# Antibody Fv variants against a plasmid stabilization system protein

Target, a plasmid stabilization system protein from Hyphomicrobiales: MRTLRYTPRSVAQIDRALAYVAAESPRGASNIRARVLTILTMLRERPAAGRPTSRALVRRVVVTPYPYVLDYRVTATEIVVLRFRPAARRPPN

Starting Fv, numbered sequentially along each chain: VH: QVQLVQSGAEVKKPGSSVKVSCKASGGSFKYSTFHWVRQAPGQGLEWMGGIMVSLGLTDYNQRFKGRVTITADESTSTAYMELSSLRSEDTAVYYCARTIYPGPDPVGLQYWGQGTLVTVSS VL: DIVMTQTPLSLSVTPGQPASISCRSSQSLLDDDGDTYLHWYLQKPGQSPQLLIYFVSKRYSGVPDRFSGSGSGTDFTLKISRVEAEDVGVYYCMQQLEYPYTFGQGTKLEIK

Folding the sequences together gives this model.
């Protein structure tokens, strides 16, 4: 039963993404928010659901159907949300 | 311009509770984090906890062990901190602080309220 | 919890002279993604704290360039190249890497 935690950067990135979408579509932002919460709930049950990254204990999940990725670290006691970024069709720089 | 206005000073008896409000103006209330930091007389700063308004998620300093409850009300643009089971050592100035996104500085406690003195005495 | 230790706890400086404040953390503040979560605040007499420096060395909006931060890992320094009367107050370092966020004890800066 792992605790969910957030880095200050991940909070800023989620809020930036939601604010950006909300400027044109408040409902679109609400839908993305709901999907993020669903993913976070799922990760508590299935912490290995995301794909591994080059960094130890860090995994990535795509926020399907939206074009965002979420990076998180899994420990014995915690799931730590590290990053929330646009999912570029090619790698971001 | 961003401003945080806190509720007025309070005098409380041990064992009671206090709820301090922090009215925010400027920037997006929903896309902010609010934090509560206290300062006992002549002492340093102690982080109590915070809330990520957009997701409604809270984190607390375990030192307070369930005595702190932090909430936010989007309809009034107000954050709250409630501290229960007050003790004399809880006498302090309680600050709310805010991080706003999007802004030039994505981290840190960027904007601070004026502070609320809570005095706990019998 | 990450313990933040400041030295000195009190500093008396002649106007126009430099000042230096040290902050040490009980563990590295470097995040896995390359950023170091160390910030500096100033609390002027009778005022709320204000953010001065974030991510070790970046000046917050409106902060004069006489303030600079440096350091890495566990050792950090705030410098004021030429102290002015308005710089009086208590300086705090803070880590924002892990909950609970923690502050140093504070360094009181006074003018001689």

All structures and binding effects described here were inferred by computation, not observed in experiments.

## Step 1: heavy T33V + light D31G + light D35S

In the starting design, heavy T33 in CDR-H1 grazed target V11, while light D31 and D35 in CDR-L1 just reached target R83 and R9, respectively. With all three replaced, predicted affinity was far lower, and the start remained the incumbent. The variant could not be placed reliably on the target. Removing acids near arginines may have hurt, but no single replacement could be blamed.

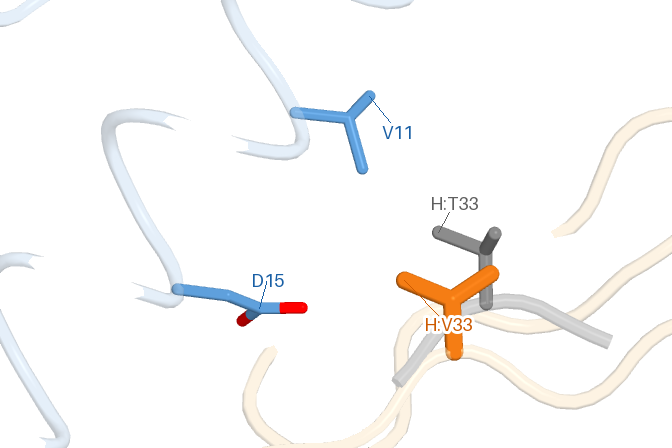
Heavy T33V beside target V11 and D15, with the old side chain in gray, the new one in orange and target residues in blue. These views use one predicted model apiece and draw its polar contacts as dashes; the text goes by what most predictions agree on, which may be fewer bonds.

## Step 2: heavy P102T

Heavy P102 in CDR-H3 rested against target A19. Threonine came out ahead in the prediction and was carried forward. It held no lasting contact itself, but light D32 gained a salt bridge to target R9. Releasing proline's backbone constraint may have let the loops settle better.

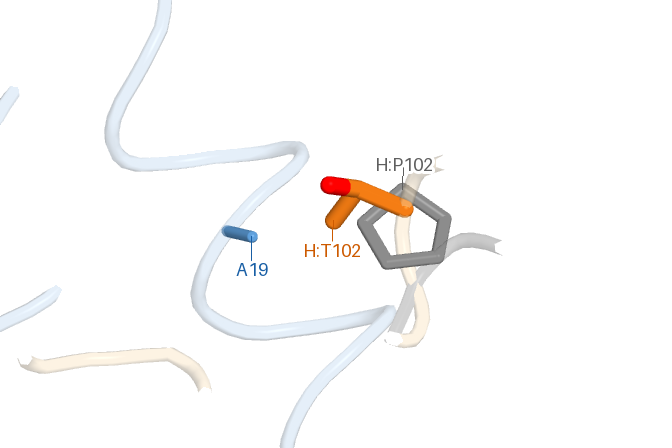
Heavy P102T with target A19.

## Step 3: light D32Y

Light D32 in CDR-L1 formed salt bridges with target R9, R55 and R83. Tyrosine left predicted affinity about the same and was not kept. Its ring lay against target R55, V58 and L82, so new packing, along with shifts in heavy-chain contacts, plausibly offset the lost charge pairing.

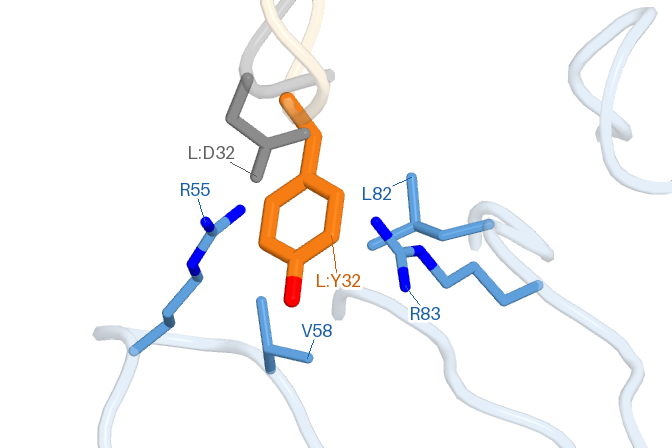
Light D32Y with target R55, V58, L82 and R83, the old binder laid onto the new pose.

## Step 4: heavy Y101R

Heavy Y101 in CDR-H3 lay along target helix residues A12, D15 and R16. The arginine variant was expected to be a weaker binder, and the incumbent stayed. Arginine hydrogen-bonded to the backbone of target P8 and touched P8, V11, A12 and D15, but left R16. A neutral ring probably suited this arginine-bearing helix better than another positive charge.

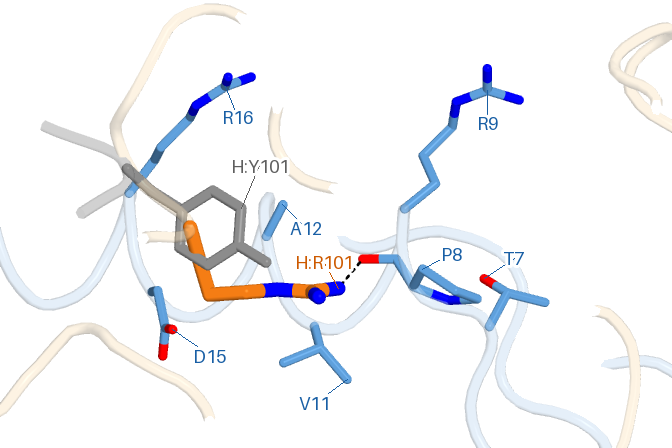
Heavy Y101R with target P8, V11, A12, D15 and R16.

## Step 5: heavy L55E

Heavy L55 in CDR-H2 nestled among target I14, L18, R33 and L37. Glutamate scored far below the incumbent and was dropped. No dependable model of the complex emerged. The likely cost was losing leucine's fit in a mostly nonpolar patch, where a carboxylate would be expensive to bury.

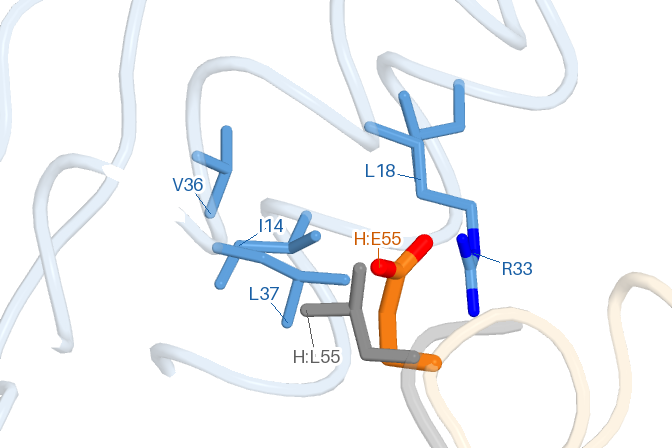
Heavy L55E laid onto the earlier design's pose, with target I14, L18, R33 and L37.

## Step 6: heavy T33R + heavy S54R + light D33Y

Heavy S54 in CDR-H2 hydrogen-bonded to target D15 and made a backbone hydrogen bond to R33. Heavy T33 only brushed target V11 and D15, as light D33 did target R9 and R83. The combination came out behind in the prediction and was set aside.

Heavy R54 formed a salt bridge with target D15, and heavy R33 remained marginal. Light Y33 met target R55, L82 and R83 and hydrogen-bonded to D71. However, the binder shifted, taking heavy Y31 off target L18 and A22 and heavy M52 off target I14. That lost packing may have outweighed the gains.

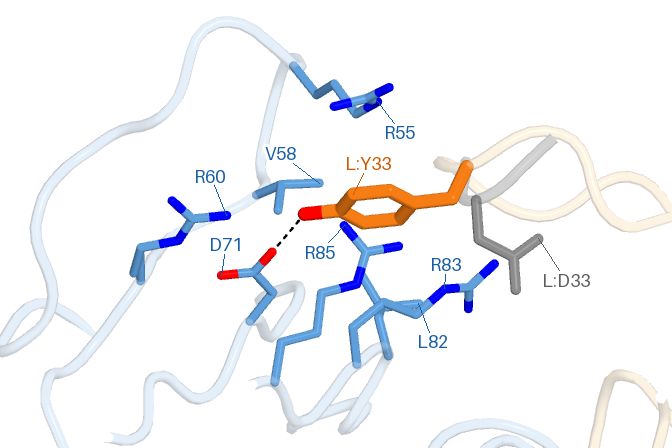
Light D33Y with target R55, D71, L82 and R83, the old binder laid onto the new pose.

## Step 7: heavy L55V

Valine replaced the heavy-chain leucine that contacted target I14, L18, R33 and L37. It was predicted to destabilize the complex severely, so leucine stayed. The variant's placement was too uncertain to assign contacts. Together with the glutamate result, this suggested that the patch needed leucine's reach and shape as well as a nonpolar side chain.

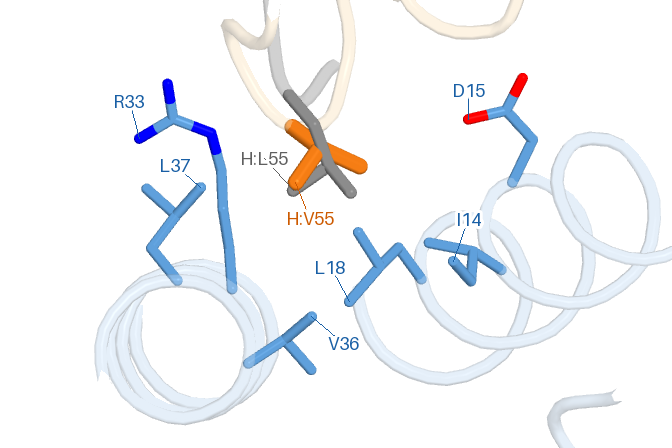
Heavy L55V with target I14, L18, R33 and L37.

## Step 8: heavy S32R

Heavy S32 in CDR-H1 made only glancing contact with target D15. With arginine, predicted affinity was much higher, and the variant became the incumbent. Arginine also scarcely reached D15. Elsewhere, heavy Y101 gained a hydrogen bond to target D15 and heavy P106 settled against target P8 and R9, while light D32 lost its bridge to R9. The benefit may have been indirect, since the arginine's own contacts did not explain it.

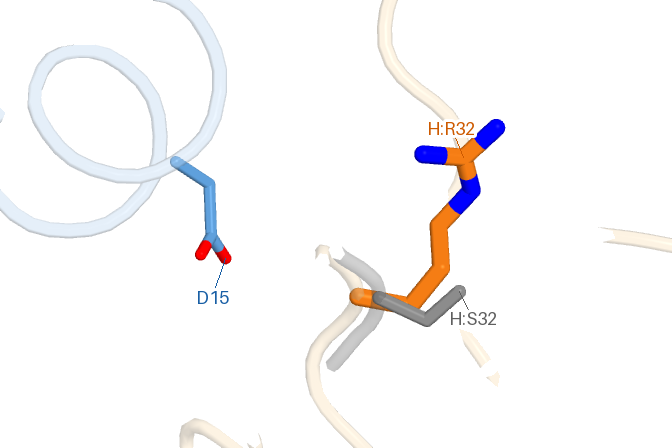
Heavy S32R with target D15.

## Step 9: light D31E

In the incumbent, light D31 formed a salt bridge with target R9. Glutamate scored about level and was not adopted. The longer acid only skimmed R9, which suggested that this bridge contributed little.

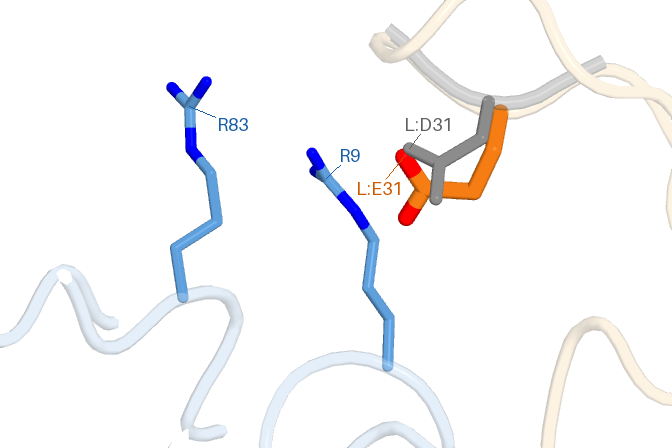
Light D31E with target R9 and R83.

## Step 10: light P100E

Light P100 in CDR-L3 sat just within reach of target R5, on a strand. The prediction hardly moved with glutamate, and proline stayed. A salt bridge to R5 formed, but light D32 lost its bridge to target R83 and light Y99 left target P8, possibly cancelling the gain.

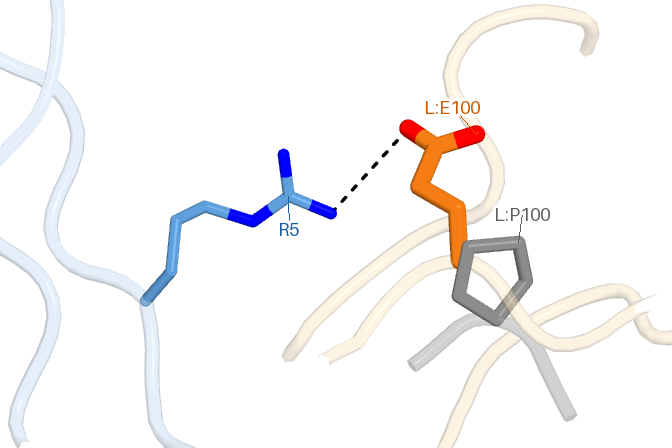
Light P100E with target R5.

## Step 11: heavy L57K

Heavy L57 in CDR-H2 leaned on target Y6. The lysine variant was expected to bind about as well, leaving the incumbent in place. Lysine preserved the Y6 contact, presumably because its aliphatic stem could stand in for leucine.

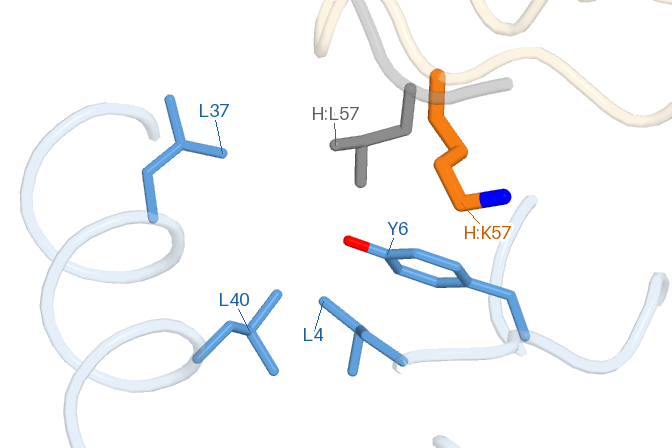
Heavy L57K with target L4, Y6, L37 and L40.

## Step 12: light Y101V

Light Y101 in CDR-L3 packed against target P8. Valine made no appreciable difference to predicted affinity and was not retained. It had no stable target contact, but heavy T33 engaged target V11 and D15, and heavy P104 met target R16. Either the ring mattered little or these contacts compensated.

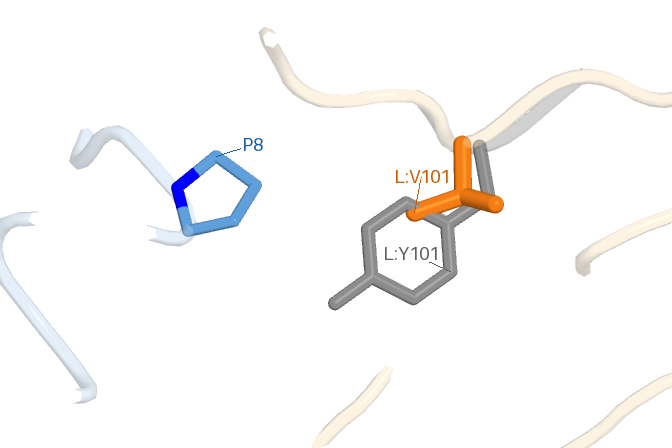
Light Y101V with target P8.

## Step 13: heavy M52Q + light D31K + light D32E

Heavy M52 in CDR-H2 covered target V11, I14 and D15. Light D31 paired with target R9, and light D32 with target R55 and R83. The variant came out far behind in the prediction and was discarded.

Heavy Q52 hydrogen-bonded to target D15 but lost I14, and heavy S54 lost its own bond to D15. Light E32 kept its salt bridges, whereas light K31 put a positive charge near target R9. Poorer nonpolar packing and charge repulsion were both plausible causes, and this step could not separate them.

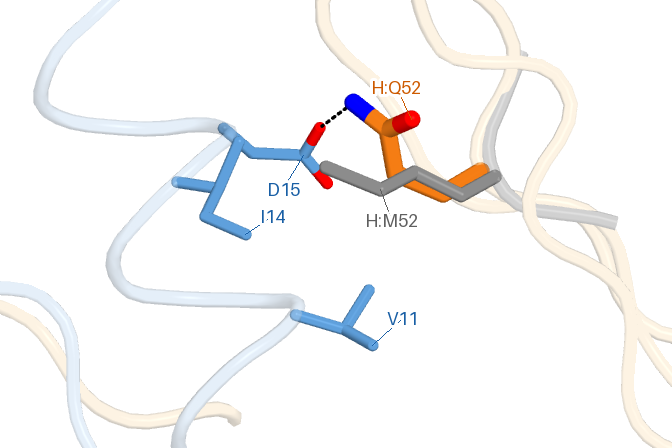
Heavy M52Q with target V11, I14 and D15.

## Step 14: heavy L57I + heavy D59T + light D31S

Heavy L57 touched target Y6, while heavy D59 in CDR-H2 and light D31 formed salt bridges with target R5 and R9, respectively. The variant scored on a par with the incumbent, which stayed. Isoleucine held on to Y6, but threonine and serine made no lasting contact. Both bridges therefore looked dispensable, unless isoleucine masked their loss.

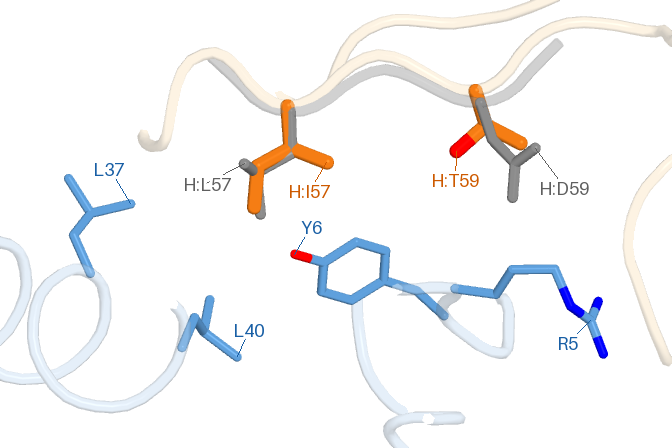
Heavy L57I + heavy D59T with target R5, Y6, L37 and L40.

## Step 15: heavy Y31I + heavy P104L + light D31Q

Heavy Y31 in CDR-H1 spanned target D15, L18, A19 and A22. Heavy P104 in CDR-H3 lightly touched target R9, A12, Q13 and R16, and light D31 paired with R9. This variant was expected to be a much weaker binder and was not kept.

Heavy I31 reached only target D15 and A19, heavy L104 rested on target R16, and light Q31 touched target R9 without a salt bridge. Because that bridge had seemed expendable earlier, suspicion fell on the lost tyrosine ring or the altered CDR-H3 loop, though neither was tested alone.

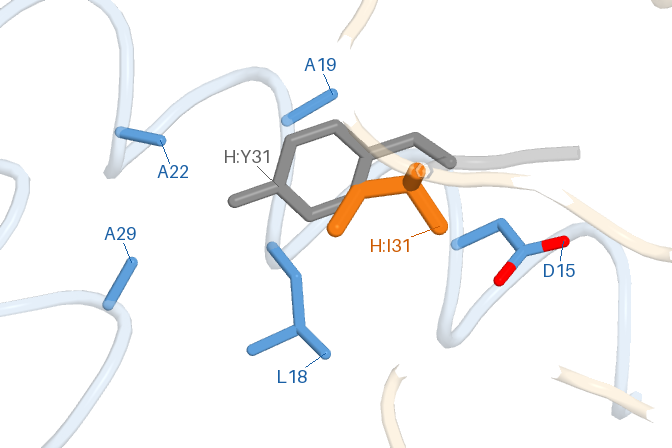
Heavy Y31I with target D15, L18, A19 and A22.

## Step 16: heavy R32S + heavy L57Y + heavy D105S

Heavy R32 grazed target D15, heavy L57 lay on target Y6, and heavy D105 in CDR-H3 had no persistent partner. Together the replacements were predicted to stabilize the complex, and all were carried forward.

Heavy Y57 packed against target R5 and Y6 and hydrogen-bonded to the Y6 backbone, while heavy L55 also reached Y6. Neither serine gained a contact. A better hold on the strand was a plausible reason, but tyrosine was not isolated, and the contacts did not show why the previously favorable arginine could be given up.

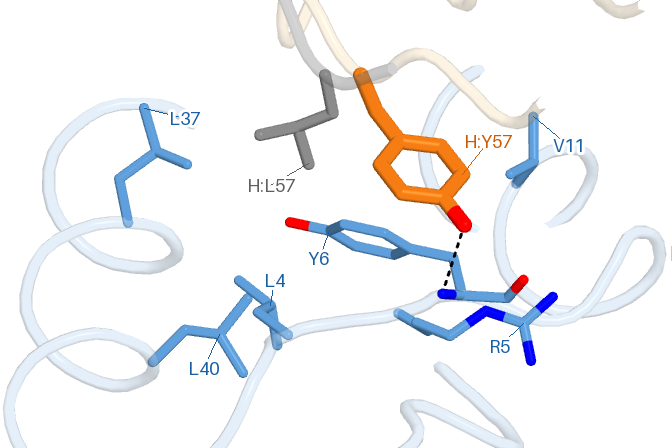
Heavy L57Y with target L4, R5, Y6, V11, L37 and L40.

## Step 17: light L30E

Light L30 in CDR-L1 had no regular contact with the target. Predicted affinity was essentially unchanged with glutamate, and the incumbent stayed. The new side chain found no partner either, which probably explained the tolerance, although light D33 gained a salt bridge to target R83.

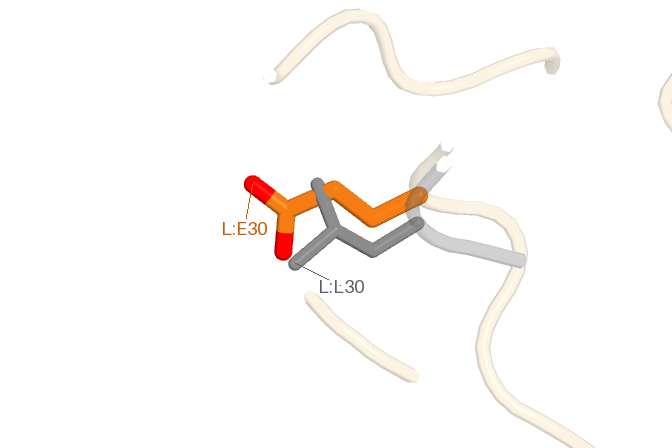
Light L30E, with no target residue close enough to draw.

## The resulting design

The best design came from step 16 and differed from the start by heavy L57Y + heavy P102T + heavy D105S, heavy position 32 having returned to serine. Its predicted affinity was far higher than the start's, and its interface was modelled with confidence.

Its sequence: VH: QVQLVQSGAEVKKPGSSVKVSCKASGGSFKYSTFHWVRQAPGQGLEWMGGIMVSLGYTDYNQRFKGRVTITADESTSTAYMELSSLRSEDTAVYYCARTIYTGPSPVGLQYWGQGTLVTVSS VL: DIVMTQTPLSLSVTPGQPASISCRSSQSLLDDDGDTYLHWYLQKPGQSPQLLIYFVSKRYSGVPDRFSGSGSGTDFTLKISRVEAEDVGVYYCMQQLEYPYTFGQGTKLEIK

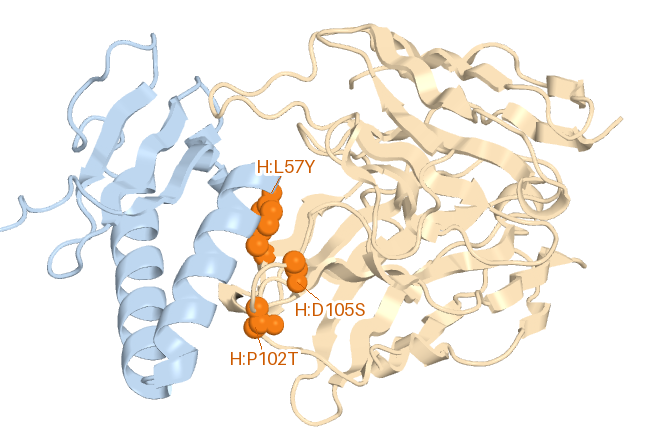
The whole final complex, with the target in pale blue, the binder in pale orange and side chains that differ from the start as orange spheres.

## What this target wanted from a binder

The predictions favored heavy-chain packing against the target's helices. The clearest preferences were leucine at heavy 55, against target I14, R33 and L37, and tyrosine over arginine at heavy 101, along target A12, D15 and R16. Combined replacements gave less direct support for an aromatic ring at heavy 31, methionine at heavy 52 and a small hydrogen-bonding residue at heavy 54. Threonine was preferred to proline at heavy 102. Heavy 57 accepted several side chains able to pack on target Y6, with tyrosine in the best combination.

The acidic light D31, D32 and D33 faced the target's R9, R55 and R83, but individual salt bridges could be traded away, and adding one did not guarantee a gain. The predictions argued against shortening or charging heavy 55, and against combinations that gave up packing on target I14, L18 and A22, even when new polar contacts formed.